Shaping an antibody Fv against an ArsR/SmtB family transcription factor

A helix-borne tyrosine, able both to pack and to hydrogen bond, marks this site on the metalloregulator ArsR/SmtB family transcription factor from Nicoliella spurrieriana. All structures and outcomes here are computed rather than measured, and real binding may differ.

Target sequence: MLSNINRLKILYLLDGQALSVNQIAEAIQLEQSAVSHQLKILRDFQLVNVNQVGKNKEYQVDDPHIFDIINEAVEHSDHVMRGVEHGK

Starting Fv: VH: EVQLQESGPSLVKPSQTLSLTCSVTGDSDGIIYWNWIRKFPGNKLEYMGYINIQGTTKYSPSLKSRISITRDTSKNQHYLQLNSVTSEDTATYYCASLIFVGGKMEVYWGQGTTLTVSS VL: DIVMTQSHKFMSTSVGHRVSITCKASQDVIFFLAWYQQKPGQSPKLLIYWADDRATGVPDRFTGSGSGTDFTLTISNVQSEDLADYFCQQDYFKRSTFGGGTKLEIK

Folding the sequences together gives this model.
């Protein structure tokens, strides 16, 4: 349900900046746990990193080249577009 | 609520540098991008570039050699400089800011300021 | 640069009718497409973002659709105050460009 579309929205928000889970969750209207789950996937694939800023964690993209890779993956796969479900 | 207003000269001579200021007032804490856009005679819009909260800039490729966007956080202002202007730079210049409020995107625009490049 | 093409520079309609304004991107922008309205003498106003999300305060009669390269703004039950220029904008990972605009005239 939350897979490819919400992950792409998260990457959109993180392009050139660092944001906390709360900032991301508010921007795309998802529960913080769902956003944290997506960020964990992105972090496990080494696509984002996390820094401690005061009491908060902020996420940012490791390598801007990821956006080129995502674009190629979307062009070769309908899964991003066909896998979109109605979010809550 | 956020209000933006452009200020600067209305007339600049060819080969000079265009310098404009955007002043941001109101509840601006959520802004993460500060943008410049222009509208040409003939009704075409051109995205010029942005500066983000960390000071990173990104410019339209066609302007990259001539444009500079900077920000003064203490004054809550951001600035556009465009070097070596020609009559083709005559346009209405807008500043704009993007924010997410309650899960919805909002974009606030200044009123626009018309700048003519003429000798 | 991603070129955004709005094939109709002018469109004319009547109050209560339905009109569709199209926008084509030169390459895939997924759903990172916005629609702006600019009334005479005013600054642009965001109508639709991310292809089909309506901005705050925008009436239900404005709907966005499409993905990839082909996008449509549909205005149902057109009102006299809808007289404006309409611009699409792709914002694919912050490499924004605008379409050439479509002027909607109301008879």
């Amino acid at each position: 349900m939350l897979s490819n579309i919400n992950r792409l929205k998260i990457l959109y928000l993180l392009d050139g900046q660092a944001l906390s889970v709360n900032q991301i969750a508010e921007a795309i209207q998802l529960e913080q746990s769902a956003v944290s789950h997506q960020l964990k996937i992105l972090r496990d694939f080494q696509l984002v990193n996390v820094n401690q800023v005061g009491k908060n964690k902020e996420y940012q993209v490791d390598d801007p080249h990821i956006f080129d890779i995502i674009n190629e993956a979307v062009e070769h796969s309908d899964h991003v577009m066909r896998g979109v479900e109605h979010g809550k | 609520e956020v209000q933006l207003q452009e200020s600067g000269p209305s007339l600049v001579k060819p080969s000079q540098t265009l310098s404009l200021t955007c002043s941001v007032t109101g509840d601006s804490d959520g802004i993460i991008y500060w943008n410049w856009i222009r509208k040409f005679p003939g009704n075409k819009l051109e995205y010029m570039g942005y500066i983000n909260i960390q000071g990173t800039t990104k410019y339209s490729p066609s302007l990259k050699s001539r444009i500079s966007i900077t920000r003064d956080t203490s004054k809550n202002q951001h600035y556009l400089q465009l070097n070596s202007v020609t009559s083709e730079d005559t346009a209405t210049y807008y500043c704009a800011s993007l924010i997410f409020v309650g899960g919805k995107m909002e974009v606030y625009w200044g009123q626009g300021t018309t700048l003519t490049v003429s000798s | 640069d991603i070129v955004m093409t709005q094939s109709h520079k002018f469109m004319s309609t009547s109050v209560g009718h339905r009109v569709s304004i199209t926008c084509k991107a030169s390459q895939d922008v997924i759903f990172f497409l916005a629609w702006y309205q600019q009334k005479p003498g005013q600054s642009p106003k965001l109508l639709i973002y991310w292809a089909d999300d309506r901005a705050t305060g925008v009436p239900d009669r404005f709907t966005g659709s499409g993905s990839g390269t082909d996008f449509t703004l549909t205005i149902s039950n057109v009102q006299s105050e809808d007289l404006a220029d309409y611009f699409c904008q792709q914002d694919y990972f912050k490499r924004s460009t605008f379409g050439g605009g479509t002027k909607l005239e109301i008879k």

Binder residues carry HC for heavy chain or LC for light chain, and unprefixed residues are the target's. Numbering runs sequentially along each chain.

How does a variant with methionine in place of HC Leu98, isoleucine in place of HC Phe100, serine in place of HC Val101 and glycine in place of LC Lys94 stack up against the start? HC Phe100 rests on Leu13 and Ala27, LC Lys94 grazes Asp15, and the others make no lasting contact. It is predicted to come out ahead and becomes the running best. HC Ile100 keeps the ring's partners and adds Tyr12, while HC Gly102 and HC Gly103 gain backbone hydrogen bonds to Glu26 and Ala27. CDR-H3 may sit closer to the target, though no single mutation can be credited.

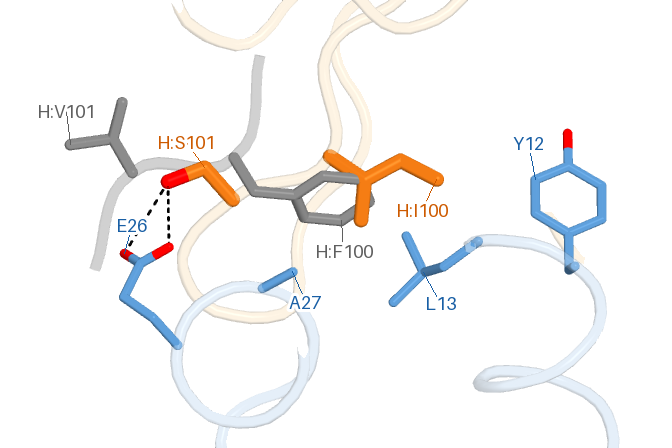
Isoleucine in place of HC Phe100 and serine in place of HC Val101, old side chains gray and new orange, with the target's Tyr12, Leu13, Glu26 and Ala27 blue. Here and below, any dashes link polar atoms that lie close in one sampled model; a bond that most other predictions lack is treated as absent in the text.

Is serine in place of LC Ile30, which leans on Leu8 from CDR-L1, beneficial, detrimental or neutral? Beneficial, by prediction, and it is carried forward. Serine only brushes Leu8, so the contacts do not explain the gain.

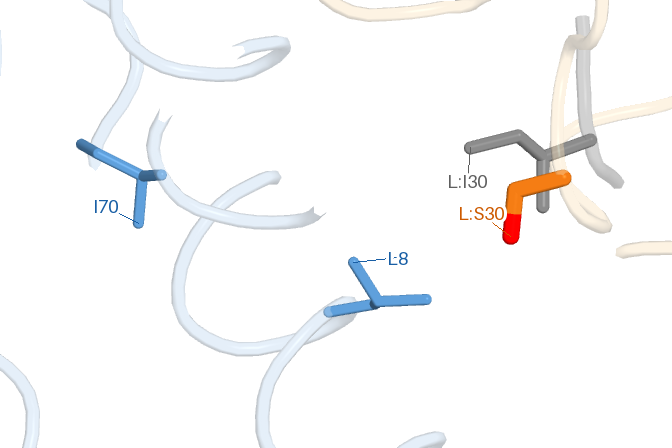
Serine in place of LC Ile30, with Leu8 and Ile70.

Does binding get worse or better with methionine in place of HC Ile53, valine in place of both HC Thr56 and HC Gly102, and glycine in place of LC Phe31? In order, the originals graze Gln17, hydrogen bond to Gly16, bond to the Glu26 and Ala27 backbone, and cover Ile5, Leu8 and Lys9. Far worse, the prediction says. The pose moves, HC Val56 and LC Gly31 lose hold of the target, and CDR-H3 loses its backbone bonds. Any of these losses could be responsible.

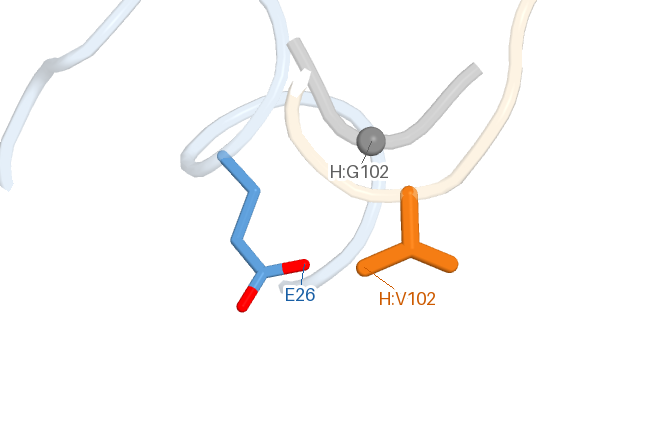
Valine in place of HC Gly102, overlaid beside Glu26.

Is binding preserved, improved or reduced with glutamine in place of HC Ile53, which skims Gln17 from CDR-H2? Predicted binding improves, and the mutation is kept. Glutamine makes no lasting contact, and LC Asp28 now lies near the like-charged Glu75. Neither explains the gain.

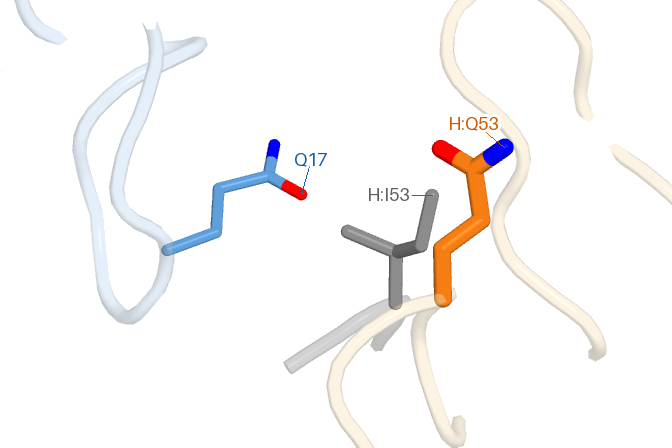
Glutamine in place of HC Ile53, with Gln17.

Is it an improvement to put arginine in place of HC Gly30, histidine in place of HC Tyr33, serine in place of LC Gly94 and lysine in place of LC Arg95? The glycines graze Glu26 and Asp15 respectively, the tyrosine hydrogen bonds to Gln17, and the arginine forms a salt bridge with Asp68. No, a large regression is predicted. LC Ser94 bonds to Asp15, but the Gln17 bond and the salt bridge vanish, and in the altered pose HC Ile31 leaves Leu13, Leu19 and Ala27. These losses probably outweigh the new bond.

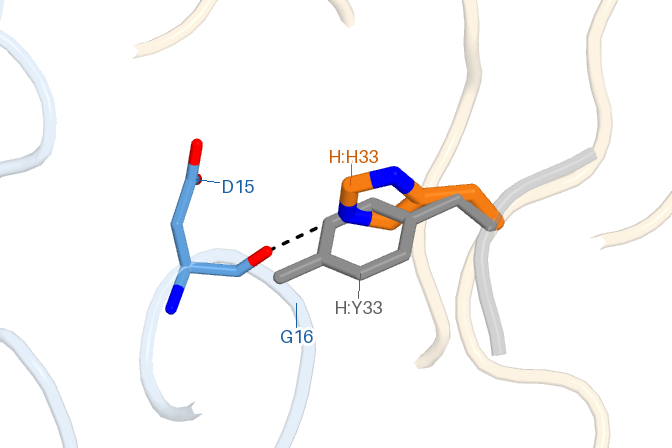
Histidine in place of HC Tyr33, overlaid beside Asp15 and Gly16.

How does a variant with aspartate in place of HC Gly103, glutamate in place of LC Asp28, tryptophan in place of LC Phe31 and leucine in place of LC Phe32 compare with the running best? HC Gly103 bonds to Ala27, LC Asp28 lies near Glu75, and the rings together cover Ile5, Leu8, Lys9 and Tyr12. It falls far behind in the prediction. No reliable pose emerges, so contacts cannot say why.

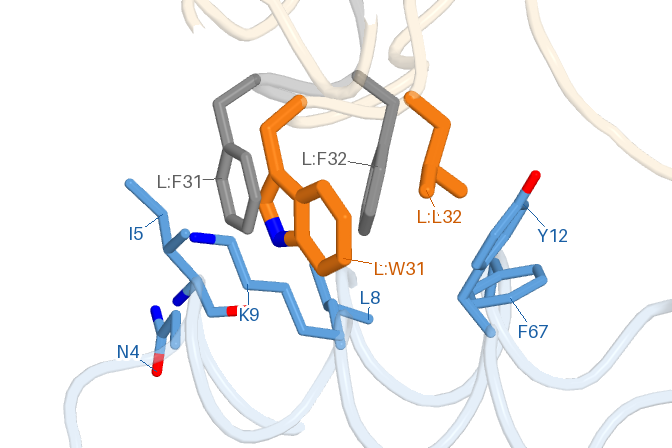
Tryptophan in place of LC Phe31 and leucine in place of LC Phe32, with Ile5, Leu8, Lys9 and Tyr12.

Which word fits leucine in place of HC Asn52, a CDR-H2 residue hydrogen bonded to the Gly16 backbone: beneficial, detrimental or neutral? Detrimental, as modelled. Leucine lies against Gly16 and Gln17, but its side chain cannot hydrogen bond, and neighbouring HC Gln54 lets go of Gln17 and Ala18. New bonds to Asp15 elsewhere apparently fail to compensate, suggesting that this position suits a polar side chain.

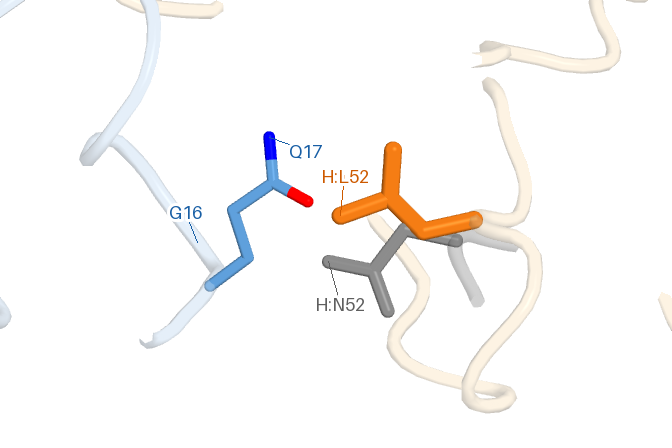
Leucine in place of HC Asn52, with Gly16 and Gln17.

Is binding worse or better with asparagine in place of both HC Ser101 and LC Arg95, and glutamine in place of both HC Gly102 and LC Tyr92? The original HC pair bonds to Glu26 and Ala27, while the LC pair holds Phe67, Asp68 and Asn71. It is expected to be much worse. The variant has no dependable pose, which leaves the cause open.

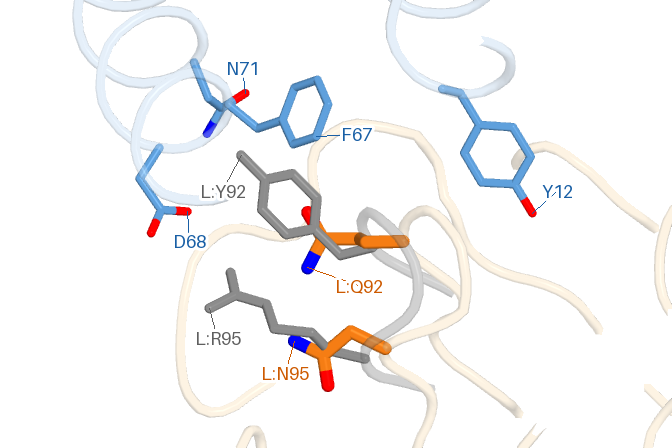
Glutamine in place of LC Tyr92 and asparagine in place of LC Arg95, overlaid beside Tyr12, Phe67, Asp68 and Asn71.

Is binding preserved, improved or reduced with serine in place of HC Asp29, methionine in place of HC Gln53, arginine in place of HC Lys58 and tyrosine in place of HC Glu106? Of the originals, only the lysine steadily engages the target, through a salt bridge with Asp15. Computed binding is reduced. HC Arg58 gives up that bridge and merely grazes Pro64, and HC Gly102 loses its Ala27 bond. Keeping the charge may not be enough, although the other mutations could contribute.

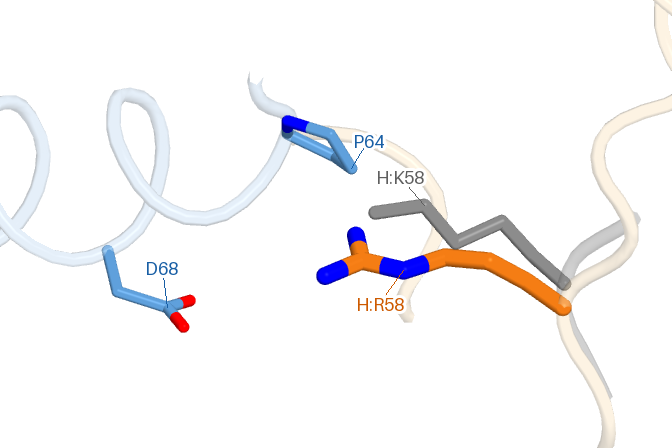
Arginine in place of HC Lys58, overlaid beside Pro64 and Asp68.

Does leucine in place of HC Tyr33, the CDR-H1 hydrogen bond partner of Gln17, improve binding? No, it is a large predicted regression. Leucine finds no stable contact, and HC Ile31 comes off Leu13, Leu19 and Ala27. The tyrosine may support nearby packing as well as making its own bond.

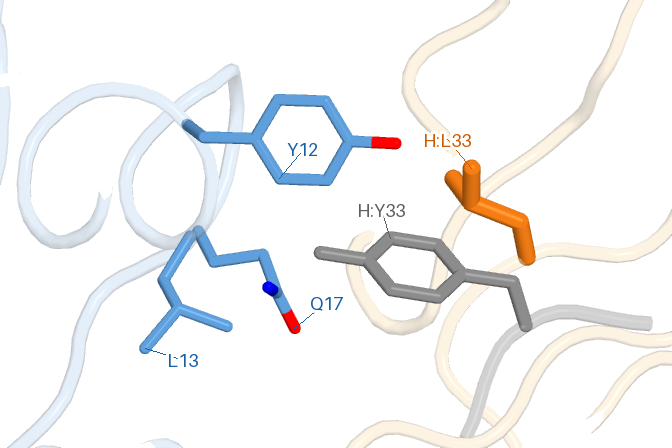
Leucine in place of HC Tyr33, with Tyr12, Leu13 and Gln17.

Where does a variant with isoleucine in place of HC Gln54, serine in place of HC Thr56, tyrosine in place of HC Gly103 and leucine in place of LC Asp91 stand against the running best? The originals hydrogen bond to Ala18, Gly16, Ala27 and Tyr12, respectively. It is modelled far behind. Disturbing so many polar partners could be costly, but there is no trustworthy pose to check.

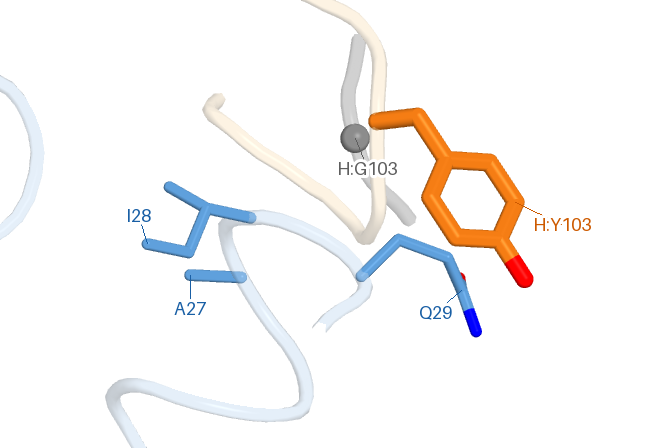
Tyrosine in place of HC Gly103, overlaid beside Ala27, Ile28 and Gln29.

Would you call alanine in place of HC Gly102, whose backbone bonds to those of Glu26 and Ala27, beneficial, detrimental or neutral? Strongly detrimental, according to the prediction. The Glu26 bond survives, but the Ala27 bond goes, as does the bridge from LC Arg95 to Asp68. Glycine permits close approaches and unusual backbone angles, so even a methyl group may unseat this loop.

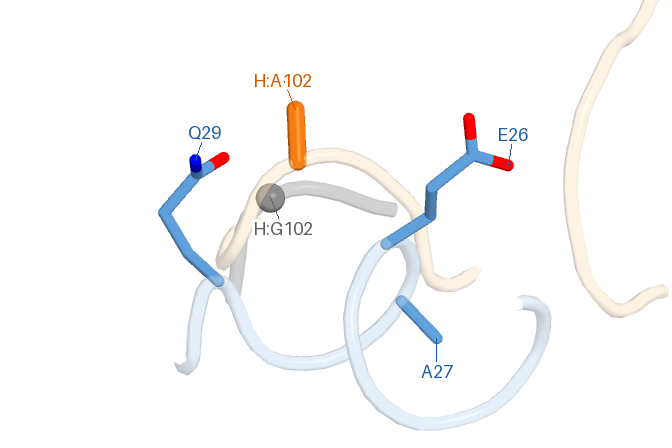
Alanine in place of HC Gly102, with Glu26, Ala27 and Gln29.

Does binding get worse or better with valine in place of HC Ile100, which nestles against Tyr12, Leu13 and Ala27? Much worse is the expectation. Valine keeps Leu13 and Ala27 but misses Tyr12, the binder shifts, and the Asp68 salt bridge breaks. Isoleucine's extra carbon probably supplies the reach to span this patch.

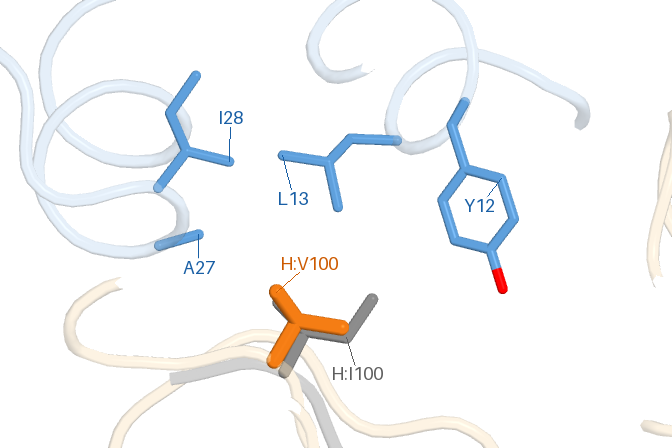
Valine in place of HC Ile100, with Tyr12, Leu13, Ala27 and Ile28.

Is binding preserved, improved or reduced with arginine in place of HC Lys58, lysine in place of both HC Met98 and LC Gly94, and glycine in place of LC Ser30? HC Lys58 pairs with Asp15, HC Met98 rests on Tyr12, LC Gly94 skims Asp15, and LC Ser30 skims Leu8 and Asn71. Predicted binding is sharply reduced. In a changed pose, LC Lys94 takes over the Asp15 bridge, HC Lys98 bonds to Tyr12, and HC Ile31 loses its packing. Burying a charge beside Tyr12 may be costly, but that mutation is not tested alone.

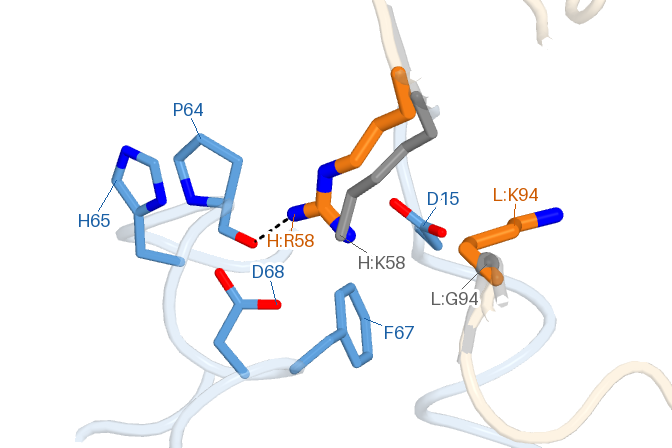
Arginine in place of HC Lys58 and lysine in place of LC Gly94, overlaid beside Asp15, Phe67 and Asp68.

Is leucine in place of LC Phe31, which spans Ile5, Leu8 and Lys9, an improvement? No, the computed result is a large step back. Leucine retains Ile5 and Lys9 but loses Leu8, and HC Met105 replaces HC Met98 against Tyr12. A broad ring seems to cover this helix face better than a smaller branched chain.

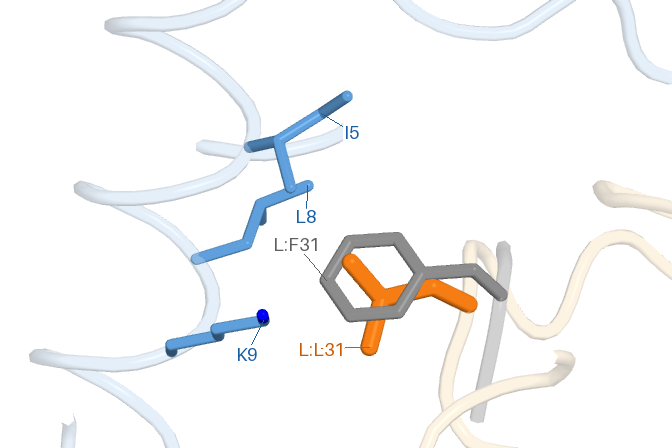
Leucine in place of LC Phe31, with Ile5, Leu8 and Lys9.

How does tyrosine in place of HC Ser101, which hydrogen bonds to Glu26, stack up against the running best? Roughly level in predicted binding, so serine stays. The ring lies against Glu26, and that packing may offset the lost bond.

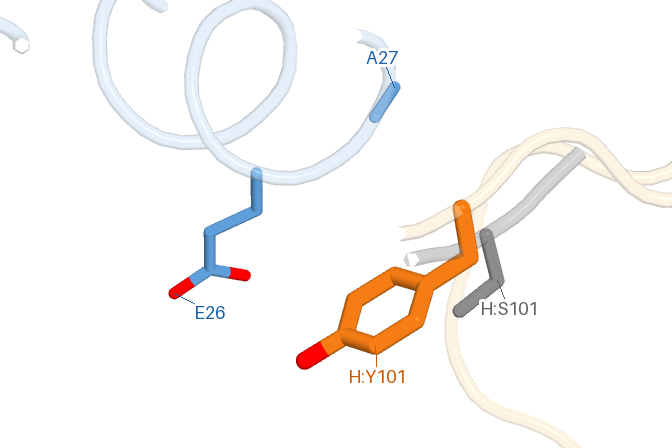
Tyrosine in place of HC Ser101, with Glu26 and Ala27.

Is phenylalanine in place of HC Tyr33, which bonds to Gln17, beneficial, detrimental or neutral? It is predicted to be detrimental. Without the hydroxyl, the ring only brushes Asp15 and Gln17, though HC Ile31 keeps its packing. The penalty is smaller than with leucine, suggesting that both ring and hydroxyl contribute.

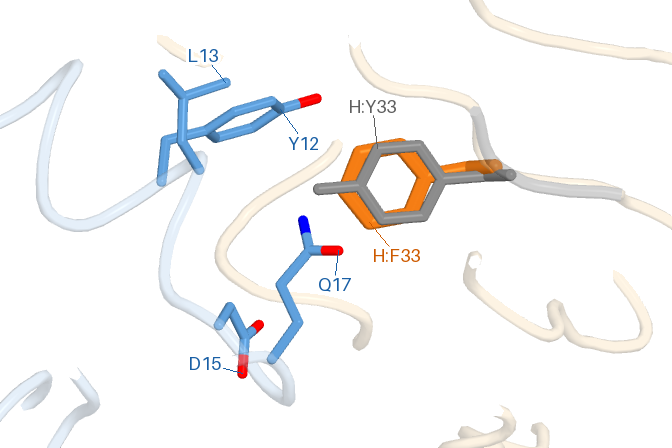
Phenylalanine in place of HC Tyr33, with Tyr12, Leu13, Asp15 and Gln17.

Is binding worse or better with phenylalanine in place of both HC Tyr33 and HC Gly103, and glutamate in place of both LC Asp28 and LC Asp91? The HC originals bond to Gln17 and Ala27, LC Asp28 sits near Glu75, and LC Asp91 touches and bonds to Tyr12. Far worse, as computed. No credible pose is found to explain it, though the HC Tyr33 mutation is already unfavorable alone.

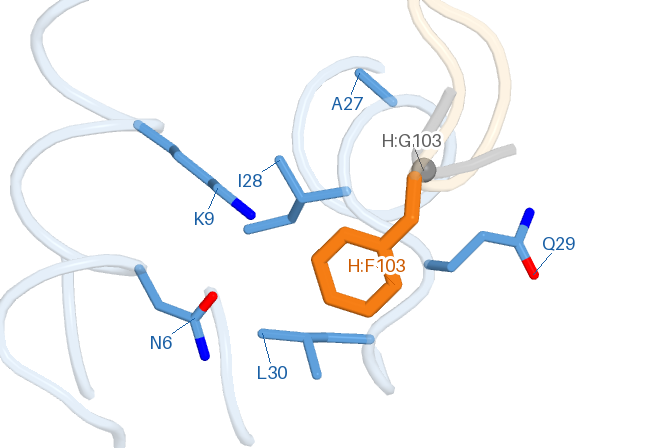
Phenylalanine in place of HC Gly103, with Lys9, Ala27, Ile28 and Gln29.

The best design overall carries HC Gln53, HC Met98, HC Ile100, HC Ser101, LC Ser30 and LC Gly94. It is predicted to bind far better than the start, with moderate confidence in the modelled interface.

Final Fv: VH: EVQLQESGPSLVKPSQTLSLTCSVTGDSDGIIYWNWIRKFPGNKLEYMGYINQQGTTKYSPSLKSRISITRDTSKNQHYLQLNSVTSEDTATYYCASMIISGGKMEVYWGQGTTLTVSS VL: DIVMTQSHKFMSTSVGHRVSITCKASQDVSFFLAWYQQKPGQSPKLLIYWADDRATGVPDRFTGSGSGTDFTLTISNVQSEDLADYFCQQDYFGRSTFGGGTKLEIK

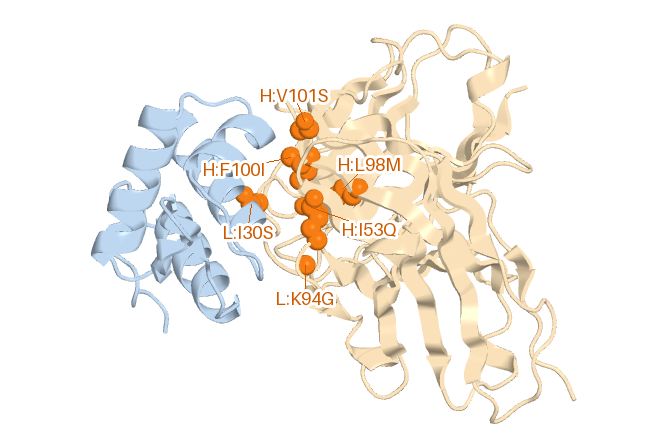
The whole final complex, target pale blue and binder pale orange, with side chains that differ from the start as orange spheres.

The predictions favor a binder that surrounds Tyr12 and its neighbours with well-fitted hydrophobic side chains. Single mutations support isoleucine at HC 100, reaching Tyr12, Leu13 and Ala27, and phenylalanine at LC 31, covering Ile5, Leu8 and Lys9. HC Met98, LC Phe32, LC Phe93 and the hydrogen bonding LC Asp91 also meet Tyr12, though none is tested alone.

Around that core, the predictions favor polar partners for the loop from Asp15 to Ala18, especially tyrosine at HC 33 and asparagine at HC 52, along with glycine at HC 102 for backbone pairing with Glu26 and Ala27. Evidence for HC Gly103 and for the salt bridges from HC Lys58 and LC Arg95 is less direct. At the rim, glutamine at HC 53 and serine at LC 30 are preferred to isoleucine, while HC 101 accepts serine or tyrosine. The changes to avoid, by these predictions, are shrinking HC Ile100 or LC Phe31, removing the polar groups that hold Gly16 and Gln17, and adding a side chain at HC Gly102.